The binder covers a surface made of a helical stretch, a neighbouring pair of strands and nearby loops, where small and nonpolar side chains lie among charged ones. This surface belongs to a Tc1-like transposase DDE domain-containing protein from Eumetazoa, possibly to a single domain of it.

Target sequence: MEKLQNYIAEVSAIDFNRLHFFDASSVVVTSGNLSRGHSAVGKPAFEVQRYASNATYTVNLLHSVNGISHFNILRGPSNGLELLQFFEEALEQVDALENPVVKINDVIVMDNCGFHHGNDVEPNLRDMLHDERRAHLIYQPPYHPCFNTCKQCFHFMKTVLRRYTTYTEKYTELCISDALQMITAGHSRQFFKFCGYL

Starting nanobody (VHH): DVQLQESGGGLVQAGGSLRLSCAASGSVSSLLLMGWWRQAPGKEREFVARIMGDSAIKLADSVKGRFTISIDSAENTLALQMNRLKPEDTAVYYCFAIKYTSYWGQGTQVTVSS

Modelled complex:
Amino acid sequence: MEKLQNYIAEVSAIDFNRLHFFDASSVVVTSGNLSRGHSAVGKPAFEVQRYASNATYTVNLLHSVNGISHFNILRGPSNGLELLQFFEEALEQVDALENPVVKINDVIVMDNCGFHHGNDVEPNLRDMLHDERRAHLIYQPPYHPCFNTCKQCFHFMKTVLRRYTTYTEKYTELCISDALQMITAGHSRQFFKFCGYL
Amino acid sequence: DVQLQESGGGLVQAGGSLRLSCAASGSVSSLLLMGWWRQAPGKEREFVARIMGDSAIKLADSVKGRFTISIDSAENTLALQMNRLKPEDTAVYYCFAIKYTSYWGQGTQVTVSS
């Protein structure tokens, strides 16, 4: 309860257009692709692709009221090094006017359980954000996933992926990328409204 | 770890002025923002004002035009100048700051008599 009230005070003091939410979601592709190793006649792709199995992808996402700030897709689970690399990539992103997407004094919001333990991941992330943008990291309250707008983005993504199940099984990363790129600034404002920031 | 200490509260007549100060441990330049919240008896905490490291100021609508917020980097303090005070401004005023998480002072009482 105290953590919730503190979070509400923090975000009330921060303009919503400075907020970037981070989260990760898994996409698990269950496939019987062993029987689908066929390709065009005479191509060696049959031998290379014939043992596809279940795959787990991790989608890391940074989201703002203006849209997706950055995402990447990992084969398998994430760890602290992958988290730091994600934010290095995010800090390089620019908008259509070539302005950084994560601006000076912007705020990153994530849950405290989002770090992989070990090797000073949190201090290194805080230093990176501060050195590059004077950006700050704050934690959302525990047990309140509804405050993270990435949850709405992942719901949107998974709805799109379910519409194209067979294609998603074959071209998983492409489908994830395409689904996330369908999220507009209009969607993002609605997600912010849904989470109570607008 | 940021420690905050408020001063300057007290009793004042309606229409009068008070200046609150908040001393911070460590450099105010390392903070995302500093600001003020207030709580009247029996009410929820209410945002009053904050100033960010890039000097961006936000004021609650109820205090716009009457309150001014500033940081004195040389004194390492946050100030709230409160003018044309009303009885409705009676509350405990809390300094707060954000660095990695929020930090709160213990509060200072402001009482505006009619």
């Amino acid at each position: 309860m105290e953590k919730l009230q503190n979070y509400i005070a923090e975000v009330s003091a921060i303009d919503f257009n400075r907020l970037h939410f981070f989260d990760a979601s898994s996409v698990v592709v269950t496939s019987g692709n062993l029987s689908r190793g066929h390709s065009a006649v005479g191509k060696p792709a049959f031998e290379v692709q014939r043992y596809a199995s279940n795959a787990t992808y991790t989608v890391n996402l940074l989201h703002s009221v203006n849209g997706i700030s950055h995402f990447n897709i990992l084969r398998g689970p994430s760890n602290g090094l992958e988290l730091l690399q994600f934010f290095e990539e995010a800090l390089e992103q620019v908008d259509a006017l070539e302005n950084p997407v994560v601006k000076i004094n912007d705020v990153i919001v994530m849950d405290n359980c989002g770090f992989h333990h070990g090797n000073d991941v949190e201090p290194n992330l805080r230093d990176m954000l501060h050195d590059e943008r004077r950006a700050h990291l704050i934690y959302q309250p525990p047990y309140h996933p509804c405050f993270n707008t990435c949850k709405q983005c992942f719901h949107f993504m998974k709805t799109v992926l379910r519409r194209y199940t067979t294609y998603t099984e074959k071209y998983t990363e492409l489908c994830i990328s395409d689904a996330l790129q369908m999220i507009t600034a209009g969607h993002s404002r609605q997600f912010f409204k849904f989470c109570g920031y607008l | 770890d940021v420690q905050l200490q408020e001063s300057g509260g007290g009793l004042v007549q309606a229409g009068g002025s008070l200046r609150l100060s908040c001393a911070a441990s460590g450099s105010v330049s390392s903070l995302l923002l500093m600001g003020w919240w207030r709580q009247a008896p029996g009410k929820e905490r209410e945002f009053v004002a904050r100033i960010m490291g890039d000097s961006a100021i936000k004021l609650a609508d109820s205090v716009k035009g009457r309150f001014t917020i500033s940081i004195d980097s040389a004194e390492n303090t946050l100030a709230l100048q409160m003018n044309r005070l009303k009885p409705e401004d009676t509350a405990v005023y809390y300094c707060f700051a954000i660095k990695y998480t929020s930090y709160w002072g213990q509060g200072t009482q402001v009482t505006v008599s009619s």

Numbering runs sequentially along each chain and follows no antibody scheme. All structures here are computational predictions, and each effect is computed at the modelled interface rather than measured. Each variant is compared with its parent, the best design so far.

## Positions 32, 100 and 102

What happens when L32K/Y100W/S102Y puts a charge in CDR1 and larger aromatics in CDR3?

Result: Affinity is expected to fall sharply. In the parent, Leu32 rests against target Ile14, Val107 and His136, Tyr100 lies against target Arg126, and Ser102 hydrogen-bonds to target Glu10. The variant cannot be placed reliably, and no single mutation can be blamed.

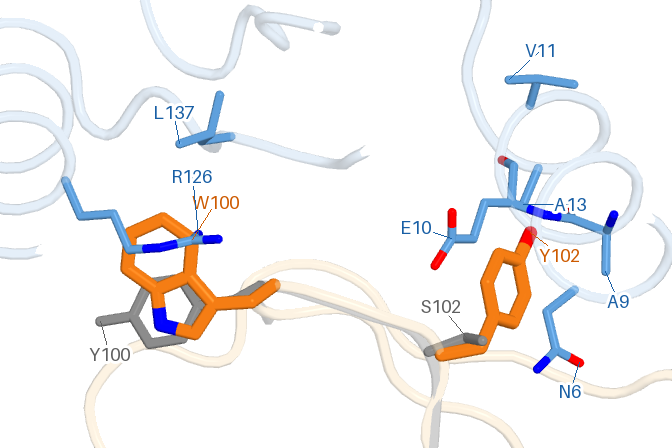
Y100W/S102Y overlaid on the parent's pose, with old side chains gray, new ones orange and target residues, including Asn6, Glu10 and Arg126, blue. Each close-up shows one of several predicted models, with close polar atoms joined by dashes; some don't hold up in repeat predictions, and the text doesn't count them.

## Positions 31, 33 and 102

How does L31V/L33I/S102D, two conservative CDR1 swaps plus an acid, fare?

Result: It is expected to hurt badly. The parent's Leu31 only grazes target His136, while Leu33 covers target Ala13. No dependable pose emerges to show what becomes of either contact.

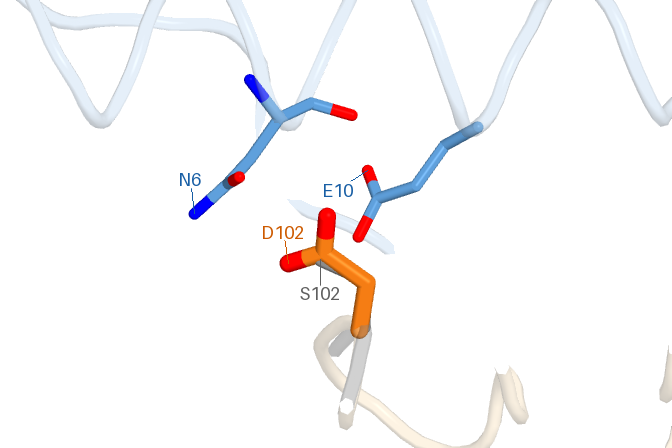
S102D overlaid on the parent's pose, with target Asn6 and Glu10.

## Aspartate at 102

What does S102D do alone?

Result: It too is expected to reduce affinity greatly. Binder Ser102 hydrogen-bonds to target Glu10 through both backbone and side chain. The new pose is uncertain, but swapping a hydroxyl donor for a carboxylate plausibly turns attraction into repulsion.

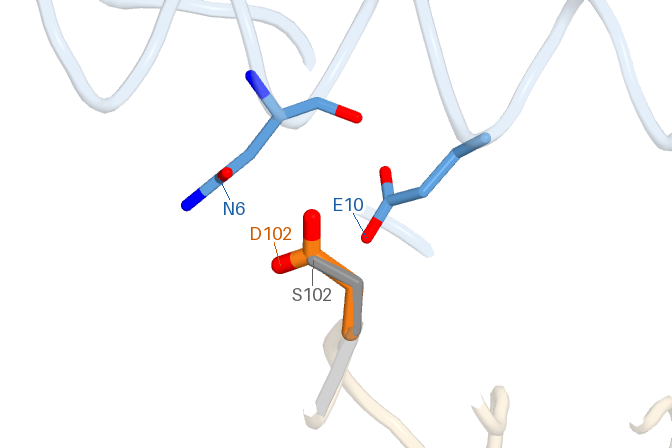
S102D alone, superimposed on the parent's pose beside target Asn6 and Glu10.

## Position 29

Does an acid in CDR1, S29E, make a difference?

Result: Predicted affinity is essentially unchanged, and the parent stays. Serine and glutamate both merely brush target Arg134, so the opposite charges form no salt bridge.

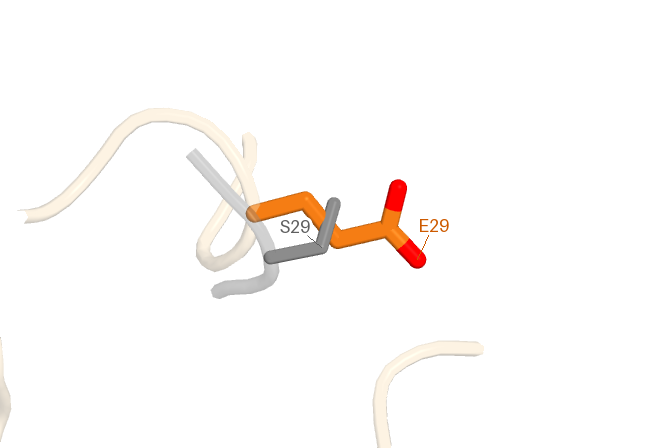
S29E, with no target residue near enough to draw.

## Positions 31 to 33

What if L31E/L32Y/L33Y replaces three consecutive CDR1 leucines?

Result: A large loss of affinity is expected. Binder Leu32 and Leu33 normally cover the nonpolar patch around target Ala13, Ile14 and Val107. Tyrosines may be too bulky there, though the variant has no trustworthy pose and its Glu31 could also contribute.

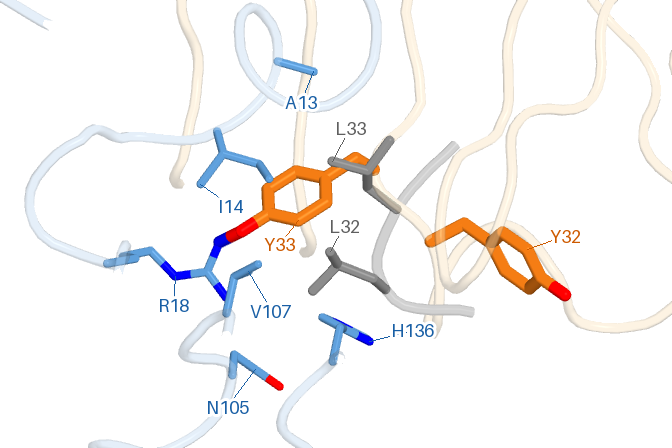
L32Y/L33Y with target residues including Ala13, Ile14, Val107 and His136.

## Position 32

How does the single CDR1 mutation L32R compare?

Result: It is expected to hurt severely. The model finds no convincing placement. The likely cost is pushing a charged group against target Ile14 and Val107, perhaps also disturbing the hydrogen bond from the binder's backbone to target His136.

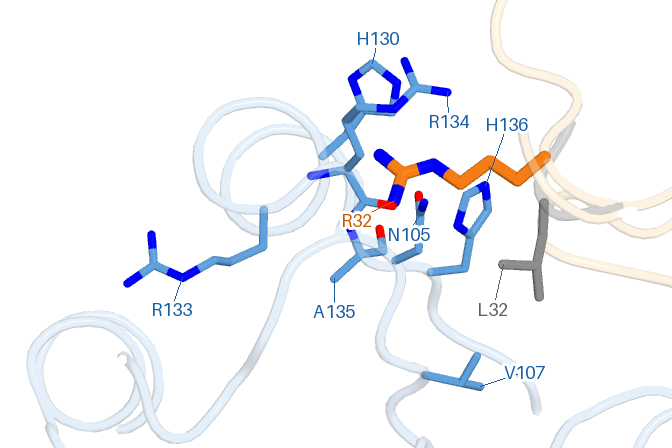
L32R overlaid on the parent's pose, near target Asn105, Val107 and His136.

## Positions 31, 56 and 96

What comes of L31T/A56L/F96V, one mutation in each CDR?

Result: The combination is expected to reduce affinity steeply. The parent's Leu31 and Ala56 hardly reach the target, whereas Phe96 sits against target Ala13. Losing that ring might leave a gap, but the mutations are not separated and the pose is unresolved.

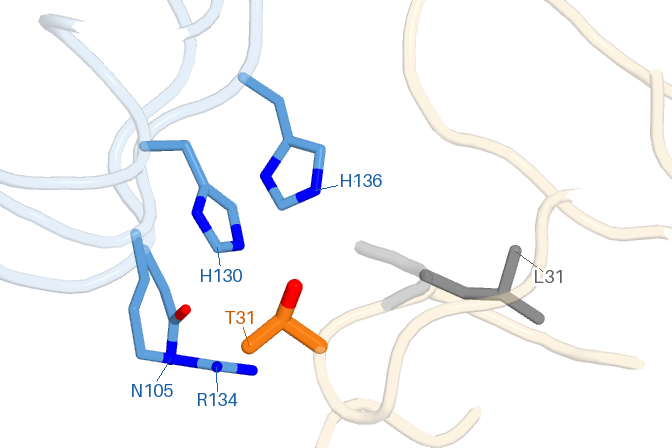
L31T overlaid on the parent's pose, with target Asn105, His130, Arg134 and His136.

## Position 100

What does Y100D, trading a CDR3 ring for a short acid, do?

Result: It is expected to enhance affinity greatly, and becomes the parent. Where Tyr100 lay against target Arg126, Asp100 only skims target Arg126, Leu137 and Ile138. Meanwhile CDR1 engages more fully: the Ser30 backbone hydrogen-bonds to target His136, Leu32 reaches target Asn105, and Leu33 reaches target Ile14. Binder Asp54 loses its salt bridge to target Arg18.

Removing the ring may let the binder settle closer. A negative charge may also suit the surroundings of target Arg126, although no salt bridge appears there.

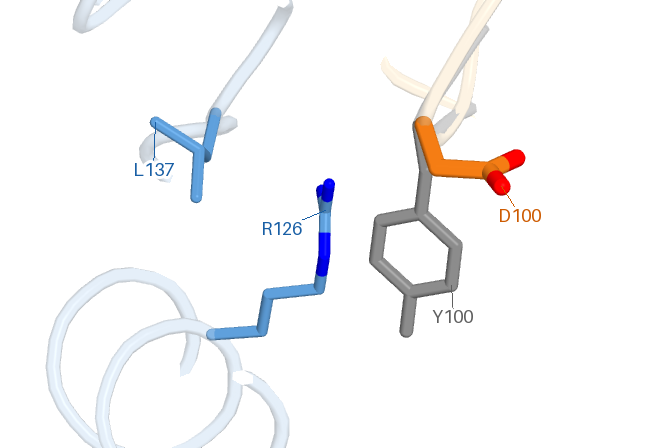
Y100D with target Arg126 and Leu137.

## Positions 31, 50 and 54

What if L31Y/R50N/D54N adds a CDR1 ring and neutralizes two CDR2 charges?

Result: Expected affinity drops far below the parent's. Binder Arg50 pairs with target Asp15 and hydrogen-bonds to the backbone of target Ala13, while binder Asp54 bonds to target Asn105. Asn50 would ease repulsion from target Arg18 but is probably too short to keep arginine's contacts. Without a reliable pose, this remains conjecture.

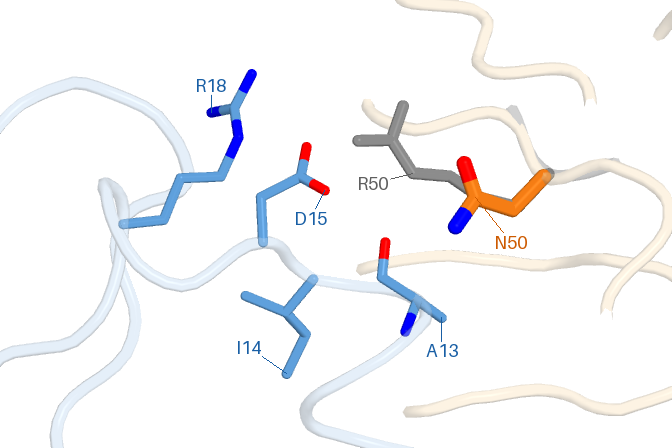
R50N overlaid on the parent's pose, with target Ala13, Ile14, Asp15 and Arg18.

## Positions 30, 31 and 53

How does the same tyrosine fare in different company, as S30D/L31Y/G53S?

Result: This set is expected to help, and all three mutations carry forward. In CDR2, Ser53 makes a hydrogen bond to target Asn105 that glycine lacked. Binder Asp54 regains its salt bridge to target Arg18 and now bonds to Asn105 through its backbone instead of its side chain. Binder Asp30 keeps the backbone bond to target His136, and Tyr31 stays peripheral. The Ser53 hydroxyl is a plausible contributor, but no variant isolates it.

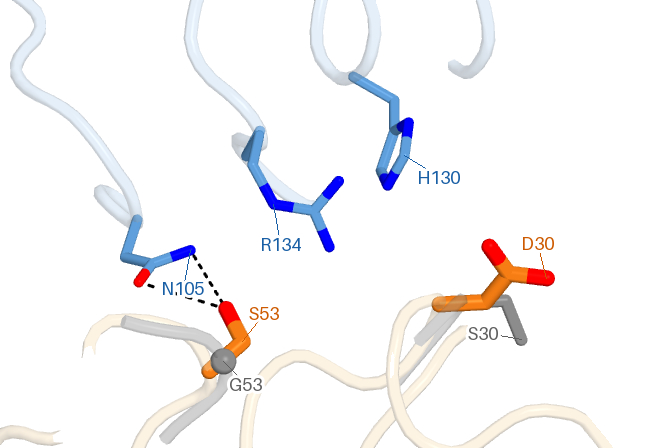
S30D/G53S with target Asn105, His130 and Arg134.

## Position 98

What follows from I98Y in CDR3?

Result: The mutation is expected to reduce affinity drastically. Binder Ile98 fits against target Glu10 and Ile14. A long, rigid ring may overfill that space, though the variant's placement is too uncertain to confirm it.

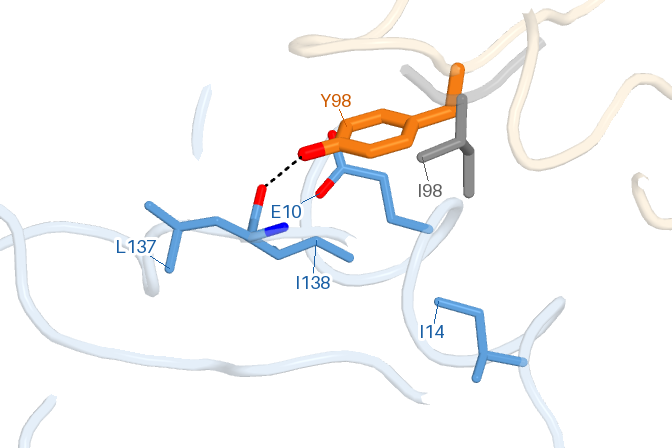
I98Y with target Glu10, Ile14, Leu137 and Ile138.

## Threonine at 102

What does the added methyl of S102T do?

Result: It is expected to hurt. The parent's Ser102 hydrogen-bonds to target Asn6 and, through its backbone, to target Glu10. Thr102 touches both and bonds to Glu10 by its side chain, but loses the two original bonds. Binder Phe96 also shifts from target Ala9 and Glu10 to Ala13. The new hydrogen bond may be a poor exchange for the old ones.

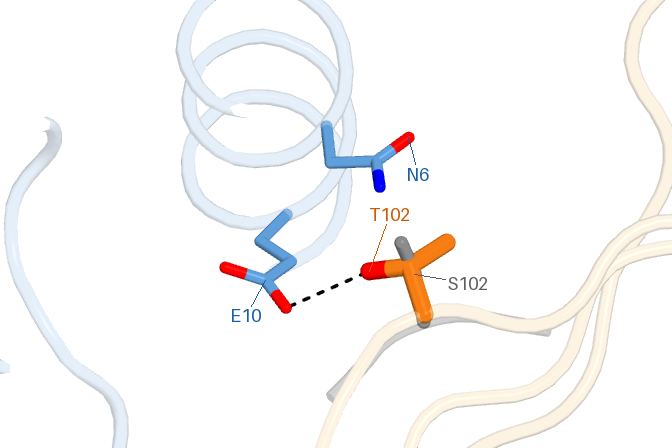
S102T with target Asn6 and Glu10.

## Isoleucine at 102

And S102I, branched like threonine but without a hydroxyl?

Result: Isoleucine is expected to enhance affinity, and it joins the parent. It gives up the hydrogen bond to target Asn6, keeps the backbone bond to target Glu10, and lies along the target helix across Asn6, Ala9 and Glu10. Binder Phe96 shifts and Asp54 loses its backbone bond to target Asn105, just as with threonine, so the difference probably lies in broader packing with the Glu10 backbone bond intact.

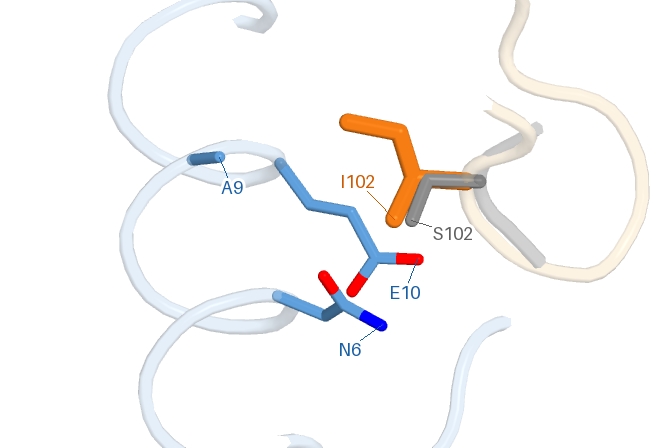
S102I with target Asn6, Ala9 and Glu10.

## Position 58

How does K58N, a shorter and neutral CDR2 side chain, perform?

Result: A large reduction in affinity is expected. Binder Lys58 forms a salt bridge with target Asp15 and hydrogen-bonds to the backbone of target Ser12. Asn58 scarcely reaches Asp15, and binder Asp30 loses its bond to target His136. Both length and charge appear to matter.

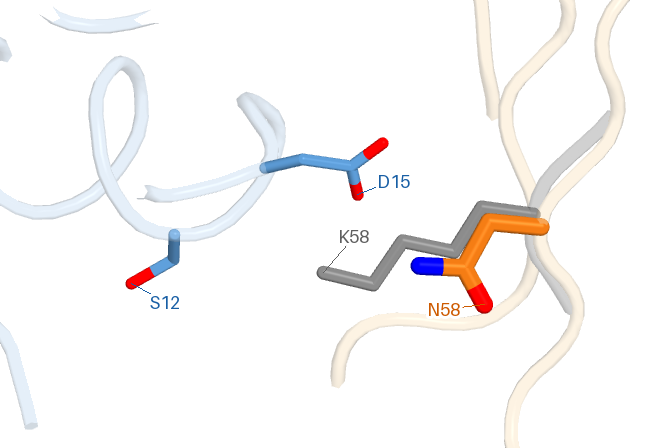
K58N with target Ser12 and Asp15.

## Positions 30, 58 and 102

What happens when D30G/K58L/I102A removes two charges and trims a CDR3 side chain?

Result: Together these are expected to hurt greatly. Gly30 retains the backbone bond to target His136, but Leu58 loses lysine's polar contacts and Ala102 no longer covers target Asn6 and Ala9. Binder Ile98 also leaves target Ile14. The losses agree with the single mutations at 58 and 102, though their shares cannot be separated.

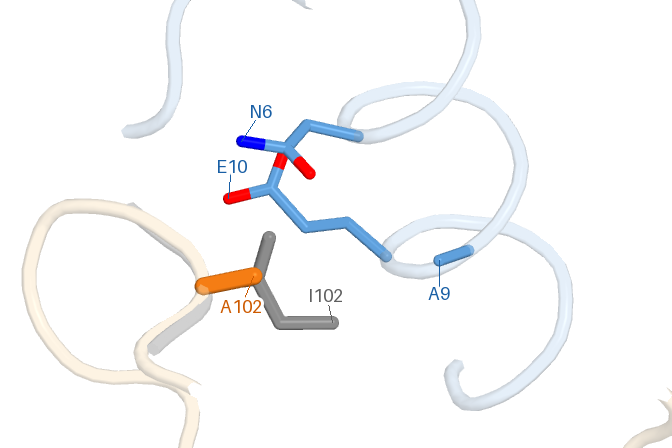
I102A with target Asn6, Ala9 and Glu10.

## What the target wants

The best design carries S30D/L31Y/G53S/Y100D/S102I, and its predicted affinity is far above that of the start.

Final sequence: DVQLQESGGGLVQAGGSLRLSCAASGSVSDYLLMGWWRQAPGKEREFVARIMSDSAIKLADSVKGRFTISIDSAENTLALQMNRLKPEDTAVYYCFAIKDTIYWGQGTQVTVSS

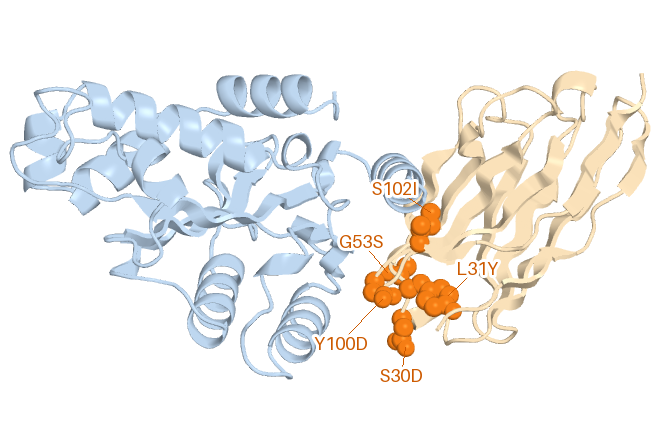
The final complex, with the target pale blue, the binder pale orange and side chains that differ from the start as orange spheres.

The predictions favor a nonpolar centre. Binder Leu33, Phe96 and the framework's Trp37, Phe47 and Trp104 cover target Ala9, Ser12 and Ala13, although the framework positions are untested. Aliphatic side chains suit the binder positions alongside: leucine at 32 against target Ile14 and Val107, and isoleucine at 98 and 102 along the helix.

Around that centre, they favor long, positive side chains facing target Asp15, at binder position 58 and, less certainly, 50. They also favor aspartate over tyrosine at 100, possibly a small hydrogen-bonding side chain at 53, and intact bonds from the binder's backbone to target His136 and Glu10.

In the binder, they disfavor arginine at 32, tyrosine at 98, aspartate or threonine at 102, and shorter neutral replacements for Lys58.